Designing a nanobody against a bacterial DinB-like protein

The target, a DinB-like domain-containing protein or one domain of it: MVPYTLAIELTPTTLRRLIDCVHADRYAEALEPDRFTLTEMVAHLADWEDLFLDRMRLAHEAPGSTVVVYDEGERAVEKHYSTRDLQHELDVFENRRRDTMDFLNGLSEEEWSKSFLHPQRGPLTIRDQVTMLLGHDLYHLEQASQYLR

The starting nanobody: QVQLVESGGGLVQAGGSLRLSCAASGRLSFKPAMGWFRQAQGKEREFVATILWIDGSTYYTNSVKGRFTISRDDATNTVYLQMNSLKPEDTAIYYCAAGFAVGPDGSLLENFVHYWGQGTQVTVSS

In silico complex, binder last:
């Protein structure tokens, strides 16, 4: 078991605990111009969970396949993050992380080394993607913590 | 929400030409791999051609190389399939497809296609 899987399994719980400390009237507050609100950040996490899992499934089913690159800002507009319900999106994120964990827990040691090709980053194994997901989780947990002032 | 709308199918004599169009409507947050599949009666749907929006790279199944050309128009969000030197075995329903990935041989992977068009019939008479 890669230690990172234990950590990312806990991210939805940690995020919910942080958000429970934030008044709902702050969910749509942008702490900085042109940055995600808390609602948009949670919607982003829920949305990108499926994208990351799709890439890992691709590496598993069709190793060496090349993925498209998404524009994060255009994705936020296309998927209407700003009008989402934060609590609903948090439930979605939690459920999708469970799907990710189910997928990862079913992998053999050899399968962790299967890779996809990112046009800018080159080959990334499923292990690499999980490592990057851990960093992505920590980055957004830090963003959420800024609302605890 | 993205929709793909095909046009340009029809009946043509062997040796003739057709140009299929696929207009993408709606907002895309990514530059997809776009392409075409076809399904002849009684056969499995098969990959025909891919074009990558990110760099314009194109890939073709062997049976259409040199006869079919895939292209795009960024201004109109439209992908084209120019089909020349048509043969009766090209008779099929042609589907426009958009996906987030291409396999190592450049083909679209049917199970990873996110958006499908409705299909347009191409019939090549002998």
């Amino acid at each position: 078991m890669v230690p990172y899987t234990l950590a990312i399994e806990l991210t939805p719980t940690t995020l919910r605990r942080l958000i429970d400390c934030v008044h709902a009237d702050r969910y749509a507050e942008a702490l900085e111009p042109d940055r995600f609100t808390l609602t948009e950040m949670v919607a982003h996490l829920a949305d990108w969970e499926d994208l990351f899992l799709d890439r890992m499934r691709l590496a598993h089913e069709a190793p060496g396949s090349t993925v498209v690159v998404y524009d994060e800002g255009e994705r936020a507009v296309e998927k209407h993050y700003s009008t989402r319900d934060l609590q609903h999106e948090l439930d979605v994120f939690e459920n999708r992380r469970r799907d990710t964990m189910d997928f990862l827990n079913g992998l053999s040691e050899e399968e962790w080394s299967k890779s996809f090709l990112h046009p800018q980053r080159g080959p990334l194994t499923i292990r690499d993607q999980v490592t990057m997901l851990l960093g992505h989780d920590l980055y957004h947990l830090e963003q959420a913590s800024q609302y605890l002032r | 929400q993205v929709q793909l709308v095909e046009s340009g199918g029809g009946l043509v004599q062997a040796g003739g030409s057709l140009r299929l169009s696929c207009a993408a409507s709606g907002r895309l947050s990514f530059k997809p791999a776009m392409g075409w599949f076809r399904q002849a009666q009684g056969k499995e749907r098969e990959f025909v051609a891919t074009i990558l929006w990110i760099d314009g790279s194109t890939y073709y199944t062997n049976s259409v190389k040199g006869r079919f050309t895939i292209s795009r128009d960024d201004a109109t969000n439209t992908v084209y399939l120019q089909m020349n030197s048509l043969k009766p075995e090209d008779t099929a329903i042609y589907y426009c497809a958009a996906g987030f990935a291409v396999g190592p041989d450049g083909s679209l992977l049917e199970n990873f296609v996110h958006y499908w068009g409705q299909g347009t019939q191409v019939t090549v008479s002998s």

Numbering is sequential along each chain, not by an antibody scheme. All structures here are modeled, so every effect on binding is a prediction, not a measurement.

The site is a target loop, A62 to D71, with helical residues on either side. In the binder's CDR3, F100 and V102 form backbone hydrogen bonds with target V68 and T66, respectively. Binder F100 also rests against target D54 and L58, A101 against L58, P104 against G64, and F112 against R57, L58 and E61. In CDR1, F30 covers target V68 and Y70, S29 hydrogen-bonds to target D71 and E78, and R27 lies along target V77 and E78.

Mutations are always in the binder. Each mutant is compared with the incumbent, the best design so far.

1. F to M at position 100, with A to D at position 101, ranks far worse. F100 and A101 both touch target L58 in the incumbent, while the mutant has no reliable pose. A carboxylate beside that leucine is plausibly costly, but its effect cannot be separated from losing the ring.

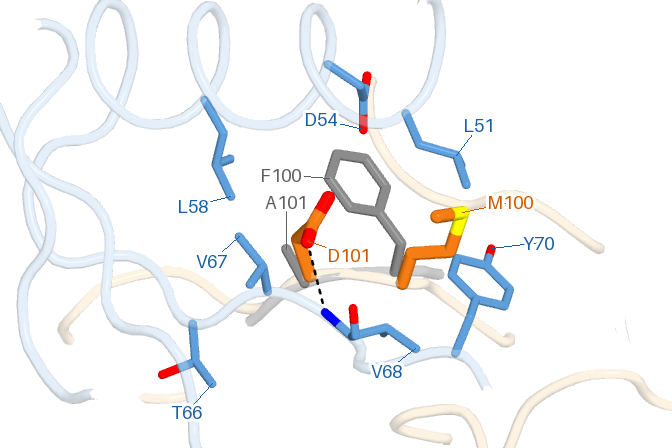
F to M at 100 and A to D at 101 near target D54, L58 and V68, with old side chains gray, new ones orange and target residues blue. Each close-up shows one of several predicted models, with close polar atoms joined by dashes; the text goes by what most predictions agree on, which may be fewer bonds.

2. With S to E at position 29 and F to L at position 100, predicted affinity falls steeply. The mutant cannot be placed with confidence. Glutamate may be repelled by target E78, the serine's hydrogen-bond partner, and leucine may fit target D54 and L58 less well than phenylalanine.

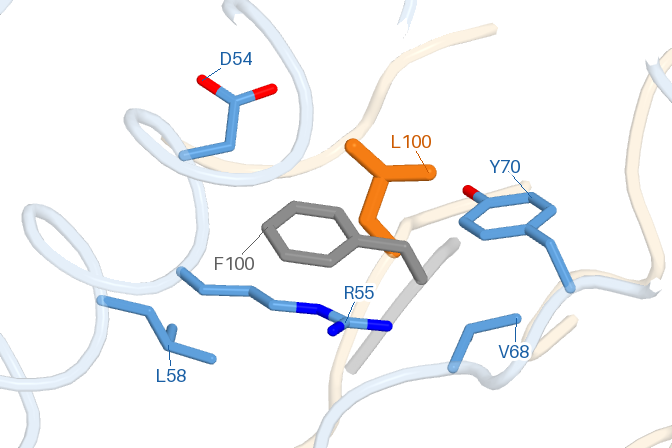
F to L at 100, with target D54, L58 and V68.

3. P to S at position 32, plus F to L at position 112, is expected to hurt badly. No dependable complex emerges. P32 only grazes target V68 but may stiffen CDR1, while F112 offers target R57, L58 and E61 a broad face that leucine may not match.

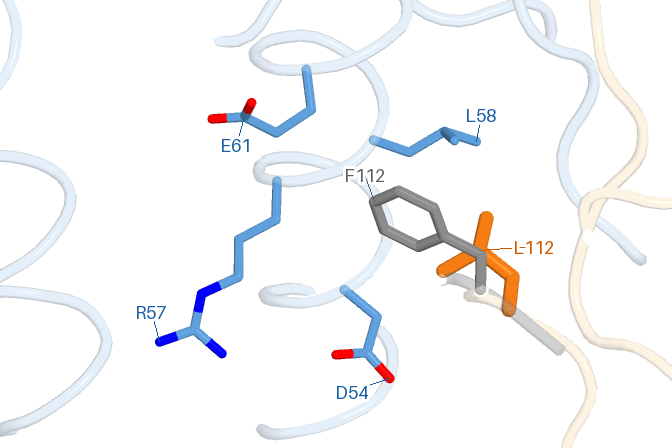
F to L at 112, beside target R57, L58 and E61.

4. G to P at position 103 and L to F at position 109 together rank much worse. Both original residues sit lightly against target S65, and L109 also brushes target L58 and A62. With no trustworthy pose, backbone strain from proline and crowding by the ring remain guesses.

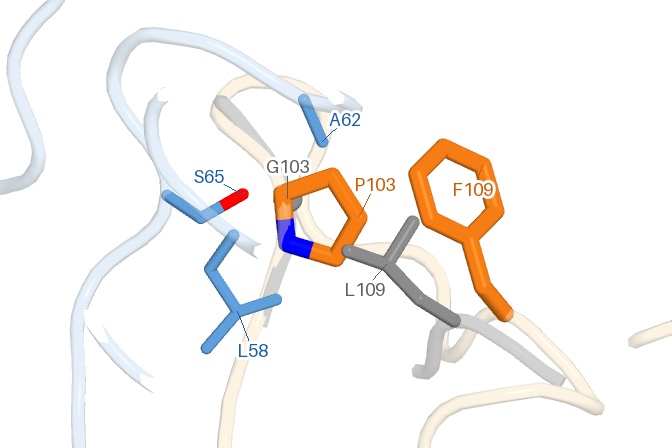
L to F at 109 and G to P at 103, near target L58, A62 and S65.

5. A to H at position 101 sharply lowers predicted affinity. Alanine tucks its methyl group against target L58, and this mutation alone leaves the binder's placement uncertain. The spot probably suits a small nonpolar side chain, which also fits the aspartate result in mutant 1.

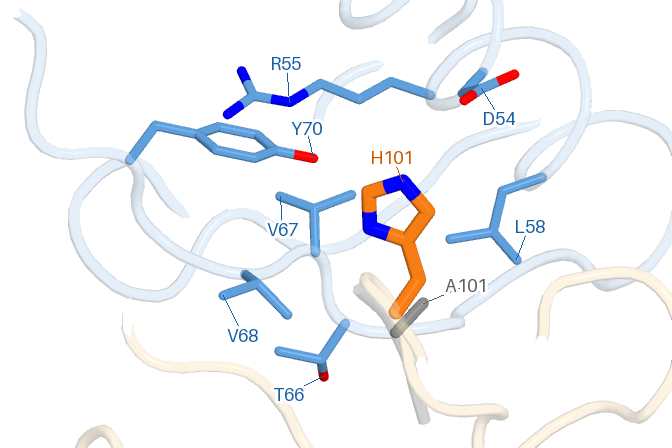
A to H at 101, among target L58, V67 and V68.

6. V to Y at position 102 raises predicted affinity. The backbone hydrogen bond to target T66 persists, and tyrosine now lies against that residue too. Its ring apparently covers surface that valine cannot reach. This mutant becomes the incumbent.

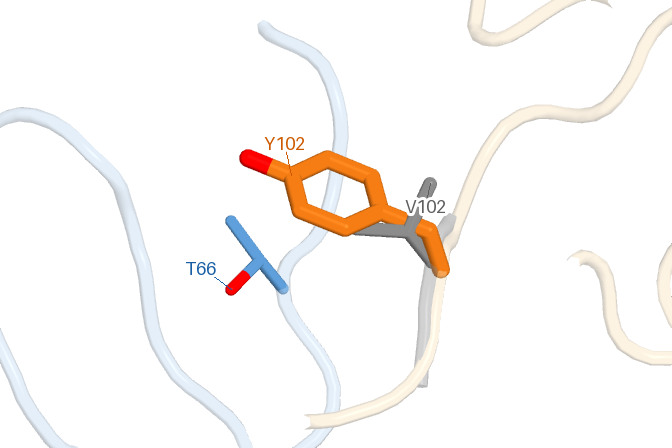
V to Y at 102, next to target T66.

7. F to R at position 100, with Y to V at position 102, ranks far worse. Both backbone bonds survive, and arginine gains a salt bridge to target D54. However, the tyrosine's packing on target T66 disappears, position 100 leaves target V67, and binder F112 loses target R57 and E61. A new salt bridge need not repay lost packing.

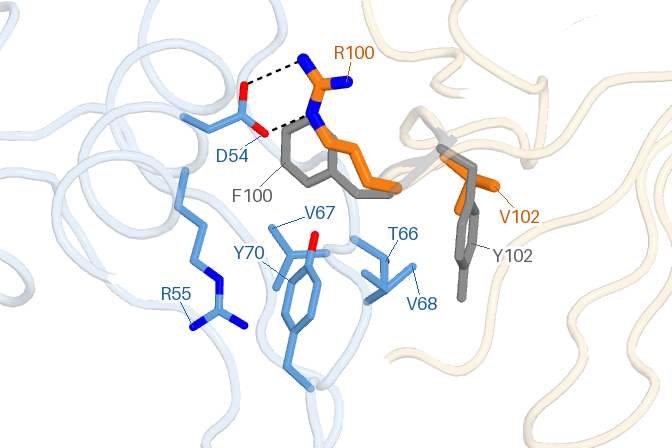
F to R at 100 and Y to V at 102, with target D54, T66 and V68.

8. G to T at position 99, plus Y to M at position 102, is expected to hurt. Threonine, like glycine, only skims target V68. Methionine keeps the backbone bond to target T66 but not the packing, again suggesting that the ring matters. The incumbent's salt bridge from binder R27 to target E74 also goes.

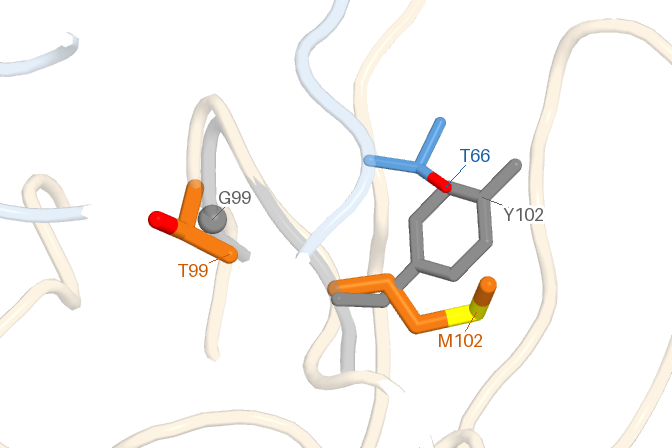
Y to M at 102 and G to T at 99, with target T66.

9. After P to L at position 32, predicted affinity falls. Neither residue does more than graze target V68, yet binder S29 loses its backbone bonds to target D71 and E78 and its packing against E74. Proline probably helps indirectly, by holding CDR1 in shape.

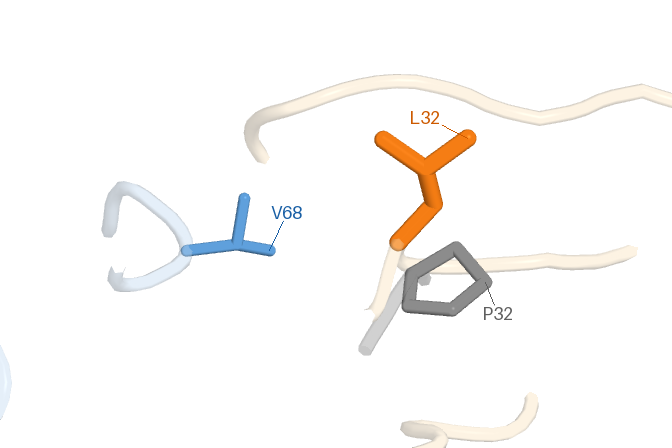
P to L at 32, near target V68.

10. R to H at position 27 and G to D at position 103 rank much worse as a pair. No reliable pose results. Histidine, shorter and mostly neutral, is unlikely to preserve the salt bridge to target E74. G103 scarcely meets target S65, but its flexibility may matter to CDR3.

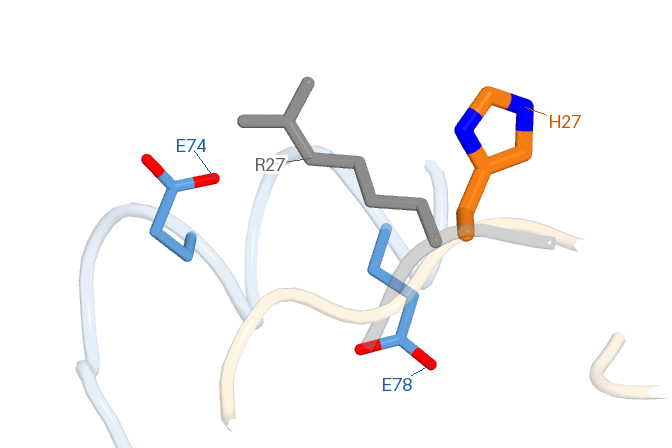
R to H at 27, laid onto the earlier design's pose, with target E74 and E78.

11. S to R at position 57, with F to P at position 100, ranks better. Binder position 57 makes no lasting contact before or after. Proline keeps the backbone bond to target V68 and meets target Y70, whereas phenylalanine rests on D54 and V67. Proline may preset the loop's shape, though neither mutation is tested alone. Both carry forward.

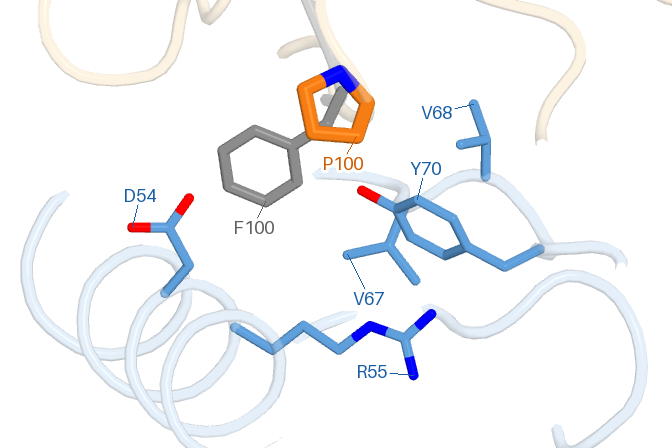
F to P at 100, with target D54, V67, V68 and Y70.

12. W to L at position 53, plus G to A at position 99, is expected to help. Position 53 has no steady hold on the target either way, and alanine gains only a faint contact with target V68. The contacts do not explain the gain. Both mutations join the incumbent.

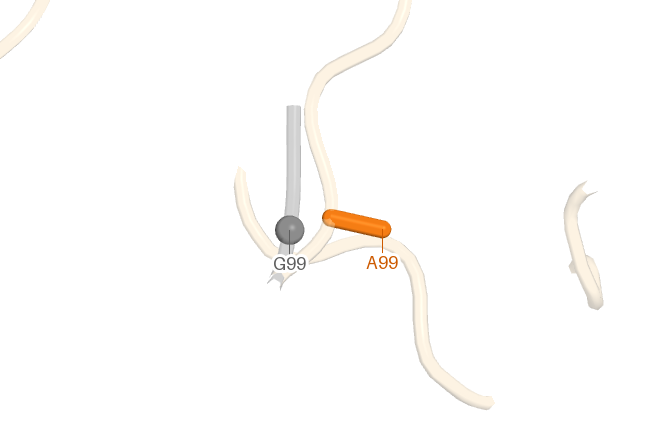
G to A at 99, with no target residue near enough to draw.

13. With F to A at position 30 and N to F at position 111, predicted affinity drops sharply. Alanine keeps target Y70 but loses V68. The new F111 settles against target E61, which asparagine hardly reaches, while binder F112 loses that contact, so the rings may compete. Added contacts from binder S29 to target R75 and E78 do not compensate.

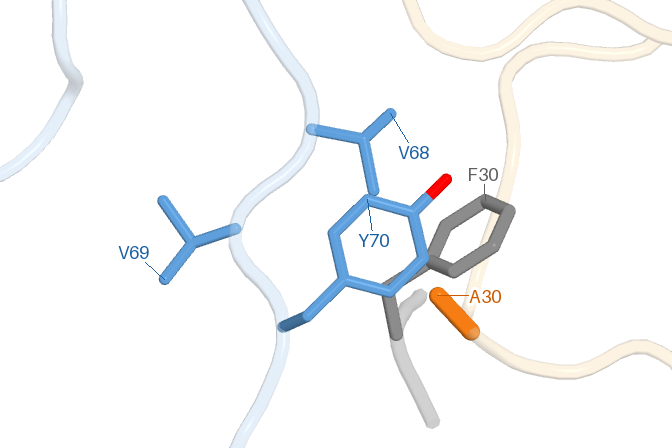
F to A at 30, beside target V68, V69 and Y70.

14. P to L at position 100 and Y to I at position 102 give a far worse ranking. In the incumbent these positions bond to the backbone of target V68 and T66; the mutant has no convincing pose. Losing proline's rigidity, tyrosine's packing or both could be responsible.

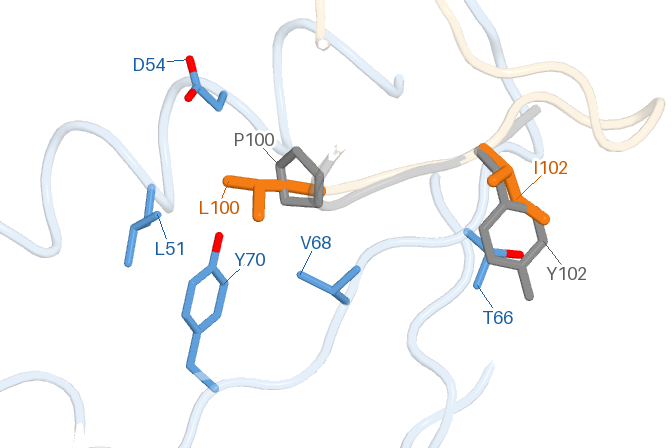
P to L at 100 and Y to I at 102, near target T66, V68 and Y70.

15. F to G at position 30 is expected to hurt greatly. Firm packing against target V68 and Y70 dwindles to glancing contact. Binder S29 picks up target Y70 but loses its bond to D71 and its packing on E74 and R75. The ring seems both to cover a hydrophobic patch and to position its neighbor.

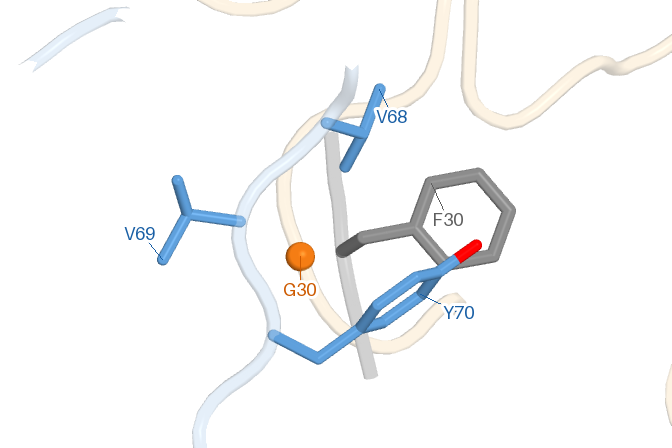
F to G at 30, with target V68, V69 and Y70.

16. P to L at position 100, with F to N at position 112, steeply lowers predicted affinity. The binder's placement is again uncertain. A small polar asparagine probably cannot replace a ring spanning target D54, R57, L58 and E61, but the leucine, also present in mutants 2 and 14, may contribute.

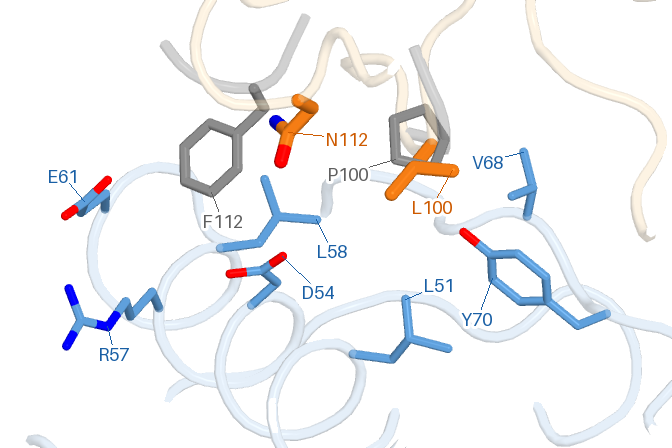
P to L at 100 and F to N at 112, with target D54, R57, L58, E61 and V68.

The best design is mutant 12, which ranks far better than the start. It carries W to L at position 53, S to R at position 57, G to A at position 99, F to P at position 100 and V to Y at position 102, and its interface is modeled with confidence.

Its sequence: QVQLVESGGGLVQAGGSLRLSCAASGRLSFKPAMGWFRQAQGKEREFVATILLIDGRTYYTNSVKGRFTISRDDATNTVYLQMNSLKPEDTAIYYCAAAPAYGPDGSLLENFVHYWGQGTQVTVSS

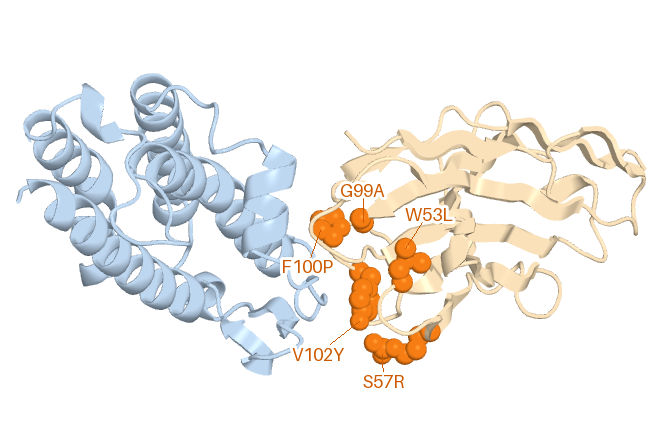
The final complex, with the target pale blue, the binder pale orange and side chains that differ from the start as orange spheres.

The predictions favor a binder that pairs its backbone with the target loop: binder 102 with T66, 100 with V68, and 29 with D71. Around these bonds they favor aromatic packing, with binder F30 on target V68 and Y70, Y102 on T66, and F112 on the helix around L58. Position 101 does best small and nonpolar, and position 100 needs no aromatic ring if it is proline. Toward the acidic target residues E74 and E78, the favored design presents R27 for a salt bridge and S29 for hydrogen bonds, apparently braced by P32.

The predictions argue most directly against stripping the ring from binder position 30, or placing histidine at 101 or leucine at 32. Paired mutations also caution against acids at 29 and 101, smaller side chains at 102 and 112, methionine, leucine or arginine at 100, and replacing G103.